The surface covered by our nanobody was a mostly helical face of VapC, a bacterial ribonuclease, where aromatic and aliphatic side chains lay among charged ones. Every structure and every effect on binding that follows was inferred by computation, and none was observed in an experiment.

The target sequence was: MILVDTSAWIDFFRGRRPLAEMVQQSLEANQVAICGPVMTEILRGFKSEKERNVVLPLLEGCRFLSQPDRLWEDAGNCGFHLRRIGKTVKTLDLLIACYAMAHSATILTSDGDFALMKKAGLDIGILP

The starting nanobody was: QVQLVETGGGLVQAGGSLRLSCAASGNISRILMMGWFRQAPGKQRELVAAIYLEVITKYADSVKGRFTISRDNTKGSVYLQMNSLKPEDTAVYYCAAFFLNEDGGLPEYWGRGTQVTVSS

Structure prediction before any mutation:
Amino acid sequence: MILVDTSAWIDFFRGRRPLAEMVQQSLEANQVAICGPVMTEILRGFKSEKERNVVLPLLEGCRFLSQPDRLWEDAGNCGFHLRRIGKTVKTLDLLIACYAMAHSATILTSDGDFALMKKAGLDIGILP
Amino acid sequence: QVQLVETGGGLVQAGGSLRLSCAASGNISRILMMGWFRQAPGKQRELVAAIYLEVITKYADSVKGRFTISRDNTKGSVYLQMNSLKPEDTAVYYCAAFFLNEDGGLPEYWGRGTQVTVSS
């Protein structure tokens, strides 16, 4: 199960390799998951009702990951730990990482924050 | 440029079946969605069924369980199997394709339509 983050979705929409091809292959294999934070970012980014109406059913066809019971506390505690070892990452990426851990999903992304989190000891898989 | 050609429309008795086909030609490399839309006289065009990347499907509530969309991966063709047809399914059915491009905008192409008439 592959959790596609916002950066990878954007690359898919824009045809930017290598992530565009990886996202498409994952969609065709029915392996794509989406979480609430990512859904929010994509919906905010539509430039027209046509884009929203055409693209939204694609996102709804992906596996929607339920909110983990302790999402907010776990994301906050993760951010606190990272700061104590000198790393600062965006709050949204902390949330996405918590969804990935709770659902045992691998994150498909071009965002460097996830690599920082993994190097700091978070048990997350990252693609590429 | 892309051309879409529908076939398979016609007259059918209520409860019957039809299979629509849509052949796409031209540059089809970045199709996000292909679908079937319909328009009855005096009504707005509405989505009937869509298929995204050959795996994700969406149907109008009025056709769920009766209609099935499918796509031939190798030819850019899309099909609509219509079972248990009702008079309210009478409409012109259009094939459409929506593309991703680098600049956004979701370029769209439409066929000329095929008439489906369901008699009671």

Numbering ran sequentially along each chain, without an antibody scheme. Mutations fell in the nanobody's binding loops, CDR1 to CDR3, and each mutant was built on the best design so far, the template.

We began with arginine 30 to glutamate in CDR1, where the arginine hydrogen-bonded to the backbone of target Phe13. Predicted affinity was far lower. The mutant could not be placed reliably, perhaps partly because glutamate could not replace arginine as a hydrogen-bond donor.

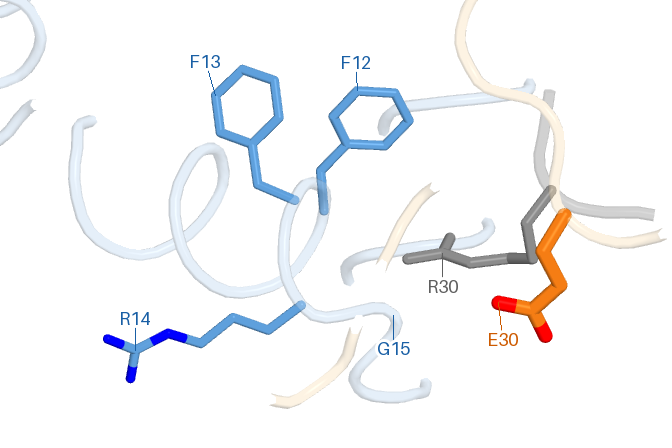
Arginine 30 to glutamate, with the old side chain gray, the new one orange, and target Phe12 to Gly15 blue. These views use one predicted model apiece and draw its polar contacts as dashes; the text counts only contacts that most of the models share.

Next came leucine 106 to phenylalanine and glutamate 108 to aspartate, in CDR3. The leucine lay against target Lys50, Glu51 and Val54, and the glutamate formed a salt bridge with Lys50. The pair was computed to be favorable and became the template. The ring reached target Phe13 and Val55, while aspartate kept the bridge. Fuller hydrophobic coverage may have helped, though neither mutation was tested alone.

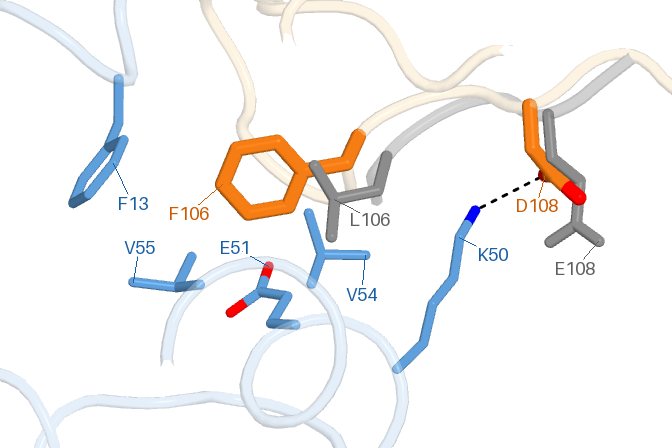
Leucine 106 to phenylalanine and glutamate 108 to aspartate, near target Phe13, Lys50 and Val55.

In CDR2, leucine 53 to glycine accompanied glutamate 54 to arginine. The leucine touched target Gln24 and Leu27; the glutamate had no lasting partner. This mutant scored far below the template. Glycine's backbone bonded to target Gln24 and arginine paired with Glu28, apparently too little to repay the lost packing.

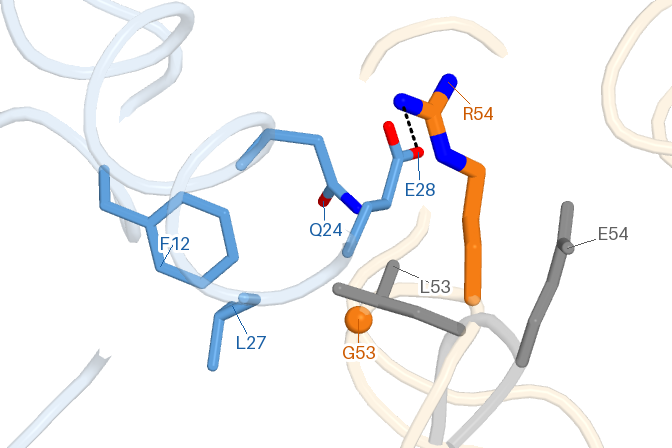
Leucine 53 to glycine and glutamate 54 to arginine, near target Gln24, Leu27 and Glu28.

Tyrosine 52 to phenylalanine, in CDR2, was combined with aspartate 108 to glycine. The tyrosine bonded to the backbone of target Val54 and rested on Val54, Pro57 and Leu58, while the aspartate paired with Lys50. The result was computed to be strongly unfavorable. Phenylalanine preserved the packing, but the hydrogen bond and salt bridge disappeared, and either loss could have mattered.

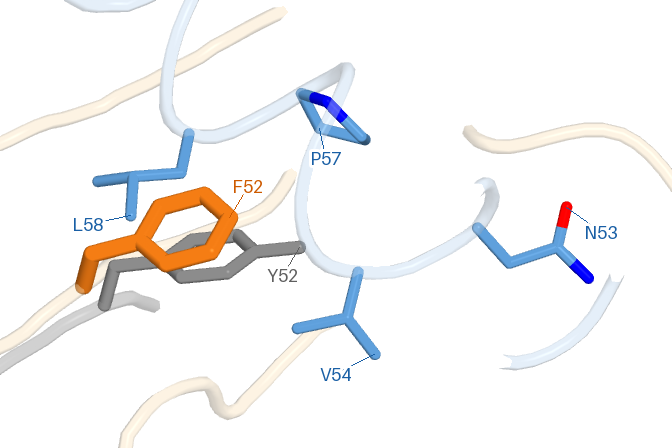
Tyrosine 52 to phenylalanine, beside target Val54, Pro57 and Leu58.

Glycine 104 to glutamate changed a CDR3 residue that only grazed target Glu51. Predicted affinity was lower. Glutamate found no stable partner, and binder Gly105 lost a backbone hydrogen bond to Glu51. The loop may have needed glycine's flexibility, or the two acids may have repelled each other.

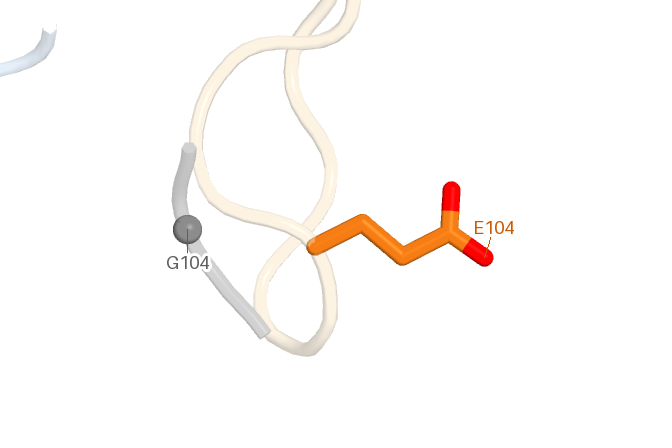
Glycine 104 to glutamate, with the old binder overlaid on the new pose.

Leucine 100 to tyrosine replaced a CDR3 side chain nestled against target Phe12 and Phe13. The mutant scored below the template. Tyrosine lay instead on target Arg14 and Gly15, suggesting that its polar tip suited the aromatic patch poorly.

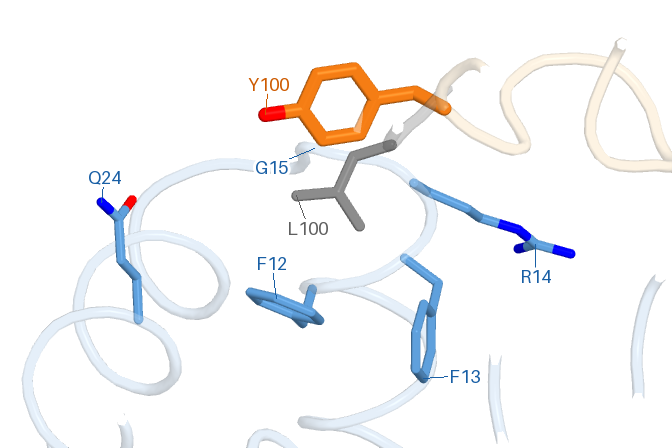
Leucine 100 to tyrosine, beside target Phe12 to Gly15.

Another mutant combined tyrosine 52 to phenylalanine, leucine 100 to tryptophan, glutamate 102 to glycine and proline 107 to lysine. The first two residues engaged the target patches around Val54 and Phe13; the others brushed Arg14 and Lys50. Predicted affinity was much lower. No dependable complex emerged to explain why, although the tyrosine hydroxyl was again missing.

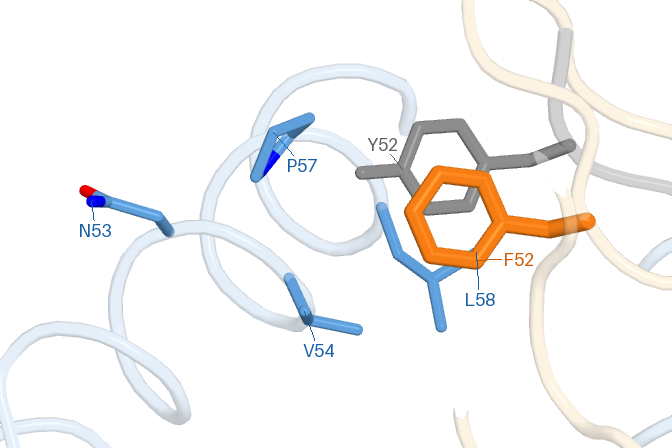
Tyrosine 52 to phenylalanine, with target Asn53, Val54, Pro57 and Leu58.

Then came valine 55 to serine, leucine 100 to phenylalanine, asparagine 101 to arginine and phenylalanine 106 to leucine. On the target, the valine touched Glu28, the leucine Phe12 and Phe13, and the ring Phe13, Glu51, Val54 and Val55; the asparagine skimmed Phe13 and Arg14. This mutant scored far below the template. Serine bonded to Glu28, position 100 kept its partners, and arginine made little contact. Binder Leu106 retained only Glu51 and Val54, a plausible source of the loss.

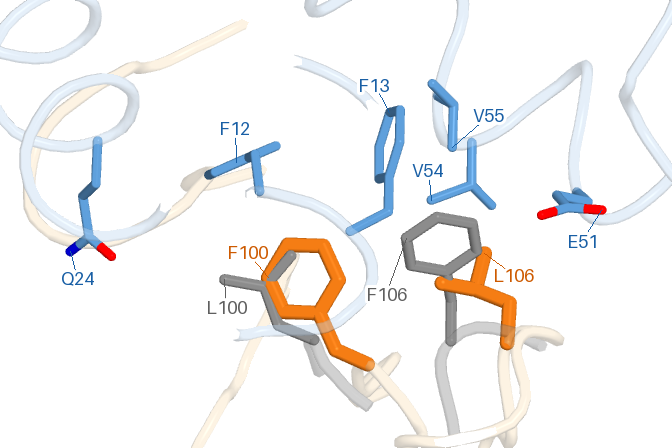
Phenylalanine 106 to leucine and leucine 100 to phenylalanine, near target Phe13, Glu51 and Val54.

A related mutant kept valine 55 to serine, leucine 100 to phenylalanine and phenylalanine 106 to leucine, but its fourth mutation was arginine 30 to asparagine. In this template that arginine only skirted target Arg14 and Gly15. The combination was computed to be unfavorable. Asparagine made no lasting contact, and binder Leu106 touched only target Glu51, again suggesting a cost to shrinking that side chain.

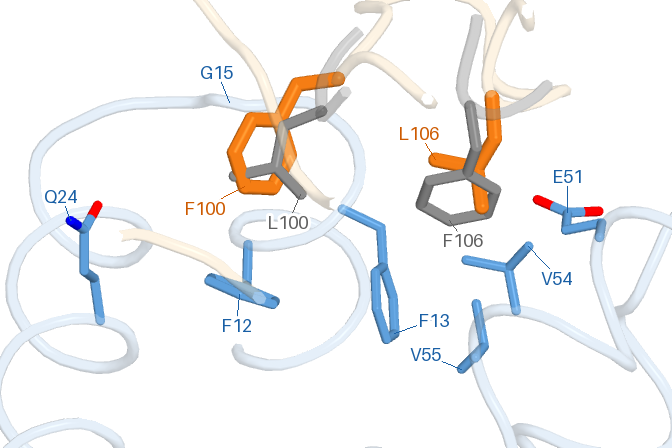
Phenylalanine 106 to leucine and leucine 100 to phenylalanine, near target Phe12, Phe13 and Glu51.

The next combination was glutamate 54 to arginine, valine 55 to serine, leucine 100 to phenylalanine and asparagine 101 to arginine. Of the old residues, only valine and leucine had firm target contacts, with Glu28 and the Phe12–Phe13 pair respectively. Predicted affinity was higher, and all four were carried forward. Serine and the backbone of binder Arg54 bonded to target Glu28, binder Phe100 spanned target Phe13, Glu51 and Val55, and binder Arg101 remained peripheral. Three of these mutations had fared badly alongside leucine at 106, so they may have needed the ring there, the new Arg54, or both.

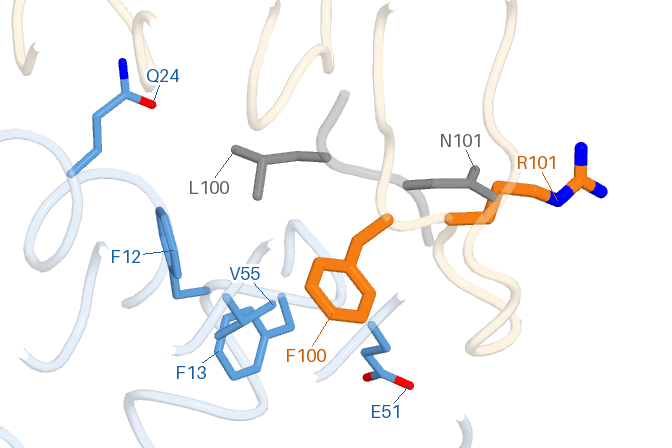
Leucine 100 to phenylalanine and asparagine 101 to arginine, near target Phe13, Glu51 and Val55.

Glycine 104 to glutamate was then paired with phenylalanine 106 to leucine. The glycine lightly touched target Arg14 and Lys47, while the ring covered Lys50, Glu51 and Val54. The pair was computed to be strongly unfavorable. Glutamate merely grazed Lys47, leucine lost Lys50, and binder Phe100 left Glu51 and Val55, as though the two rings had supported each other.

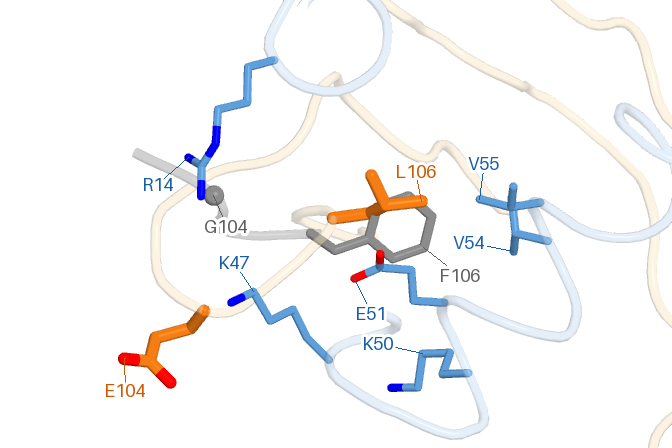
Phenylalanine 106 to leucine and glycine 104 to glutamate, near target Lys47, Lys50 and Glu51.

Tyrosine 52 to serine altered the residue that bonded to the backbone of target Val54 and lay across Val54 and Leu58. Predicted affinity was far lower. No reliable binding geometry was found; serine's hydroxyl probably fell short, and it had no ring for packing.

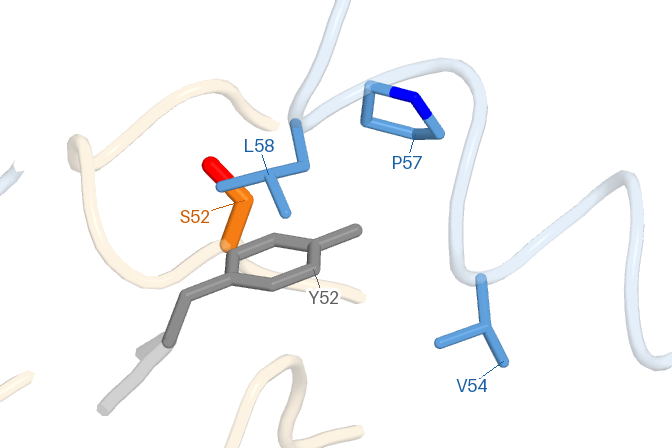
Tyrosine 52 to serine, beside target Val54, Pro57 and Leu58.

Proline 107 to asparagine changed a CDR3 residue that scarcely reached target Lys50. This mutant scored above the template and replaced it. Asparagine had no steady partner. Binder Arg54 gained packing against target Glu28, while binder Ile56 left target Leu58 and binder Phe106 lost its backbone bond to target Lys50. These contacts did not explain the gain, though removing proline may have relaxed the loop.

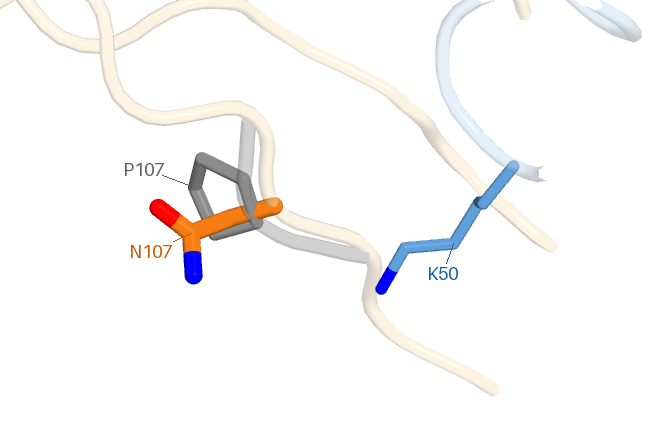
Proline 107 to asparagine, beside target Lys50.

Leucine 53 to arginine came with serine 55 to threonine, lysine 58 to asparagine and phenylalanine 106 to leucine. On the target, the leucine contacted Phe12, Gln24 and Leu27, the serine bonded to Glu28, the lysine brushed Pro57 and Gly61, and the ring covered Lys50, Glu51 and Val54. Predicted affinity was much lower. Threonine bonded to Gln24 and Glu28, and position 106 kept its partners. However, binder Arg53 retained only Phe12 and binder Arg54 left Glu28, so a disturbed CDR2 may have contributed.

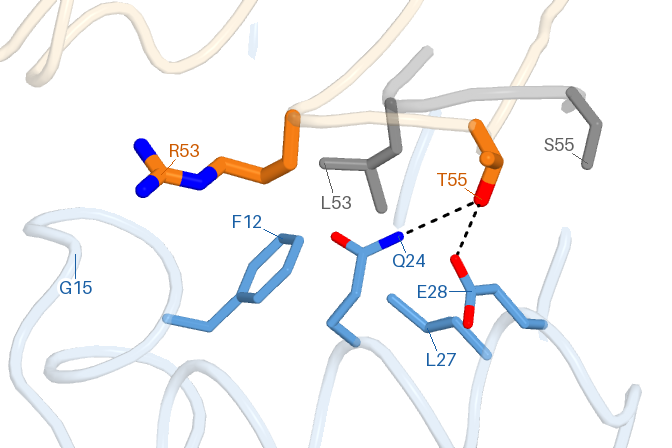
Leucine 53 to arginine and serine 55 to threonine, near target Phe12, Gln24 and Glu28.

Leucine 32 to phenylalanine, tyrosine 52 to glutamate, glycine 104 to aspartate and phenylalanine 106 to threonine spanned all three loops. The leucine touched target Phe12, both rings met Val54, and the glycine grazed Arg14. The mutant scored far below the template. Its placement was uncertain, plausibly because two interface rings had given way to polar groups.

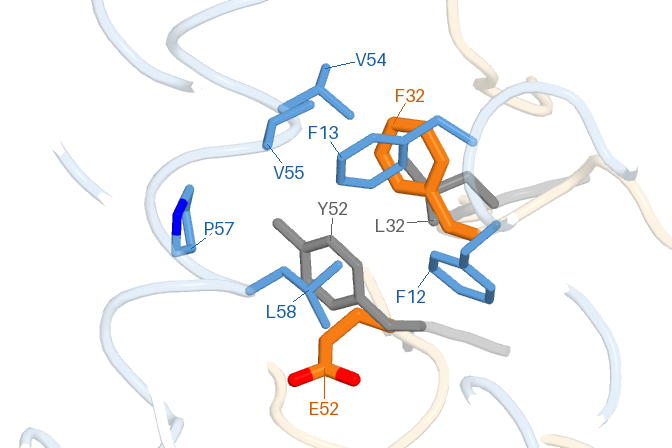
Leucine 32 to phenylalanine and tyrosine 52 to glutamate, near target Phe12, Val54 and Leu58.

Phenylalanine 106 to asparagine changed only the ring lying on target Lys50, Glu51 and Val54. It was computed to be strongly unfavorable. Asparagine held no contact, and binder Phe100 again withdrew from target Glu51 and Val55. A new salt bridge from binder Arg101 to Glu51 apparently could not replace that packing.

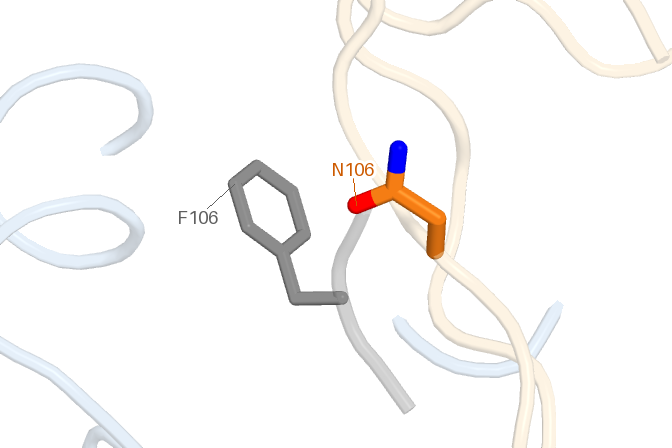
Phenylalanine 106 to asparagine, with the old binder overlaid on the new pose.

The best design was therefore the template that acquired Asn107, alongside Arg54, Ser55, Phe100, Arg101, Phe106 and Asp108. It scored far above the starting nanobody, with a confidently predicted interface.

Its sequence was: QVQLVETGGGLVQAGGSLRLSCAASGNISRILMMGWFRQAPGKQRELVAAIYLRSITKYADSVKGRFTISRDNTKGSVYLQMNSLKPEDTAVYYCAAFFFREDGGFNDYWGRGTQVTVSS

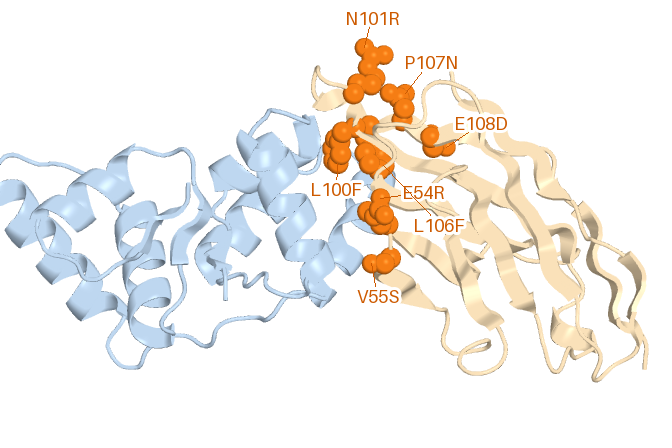
The final complex, with the target pale blue, the binder pale orange, and side chains differing from the start as orange spheres.

What, then, did this target want? The predictions favored an aromatic core on the binder: tyrosine at 52, offering target Val54 both a ring and a hydrogen bond, and phenylalanines at 100 and 106, covering target Phe13 and the helix from Lys50 to Val55. Around it, the favored design kept leucines at 32 and 53 against target Phe12, arginine at 30 for the target backbone, serine at 55 for target Glu28, and an acid at 108 for target Lys50, though several of these were only tested in combination. At 107, asparagine was preferred to proline. The predictions argued against glutamate at 30 or 104, tyrosine at 100 and, most consistently, smaller side chains at 52 and 106.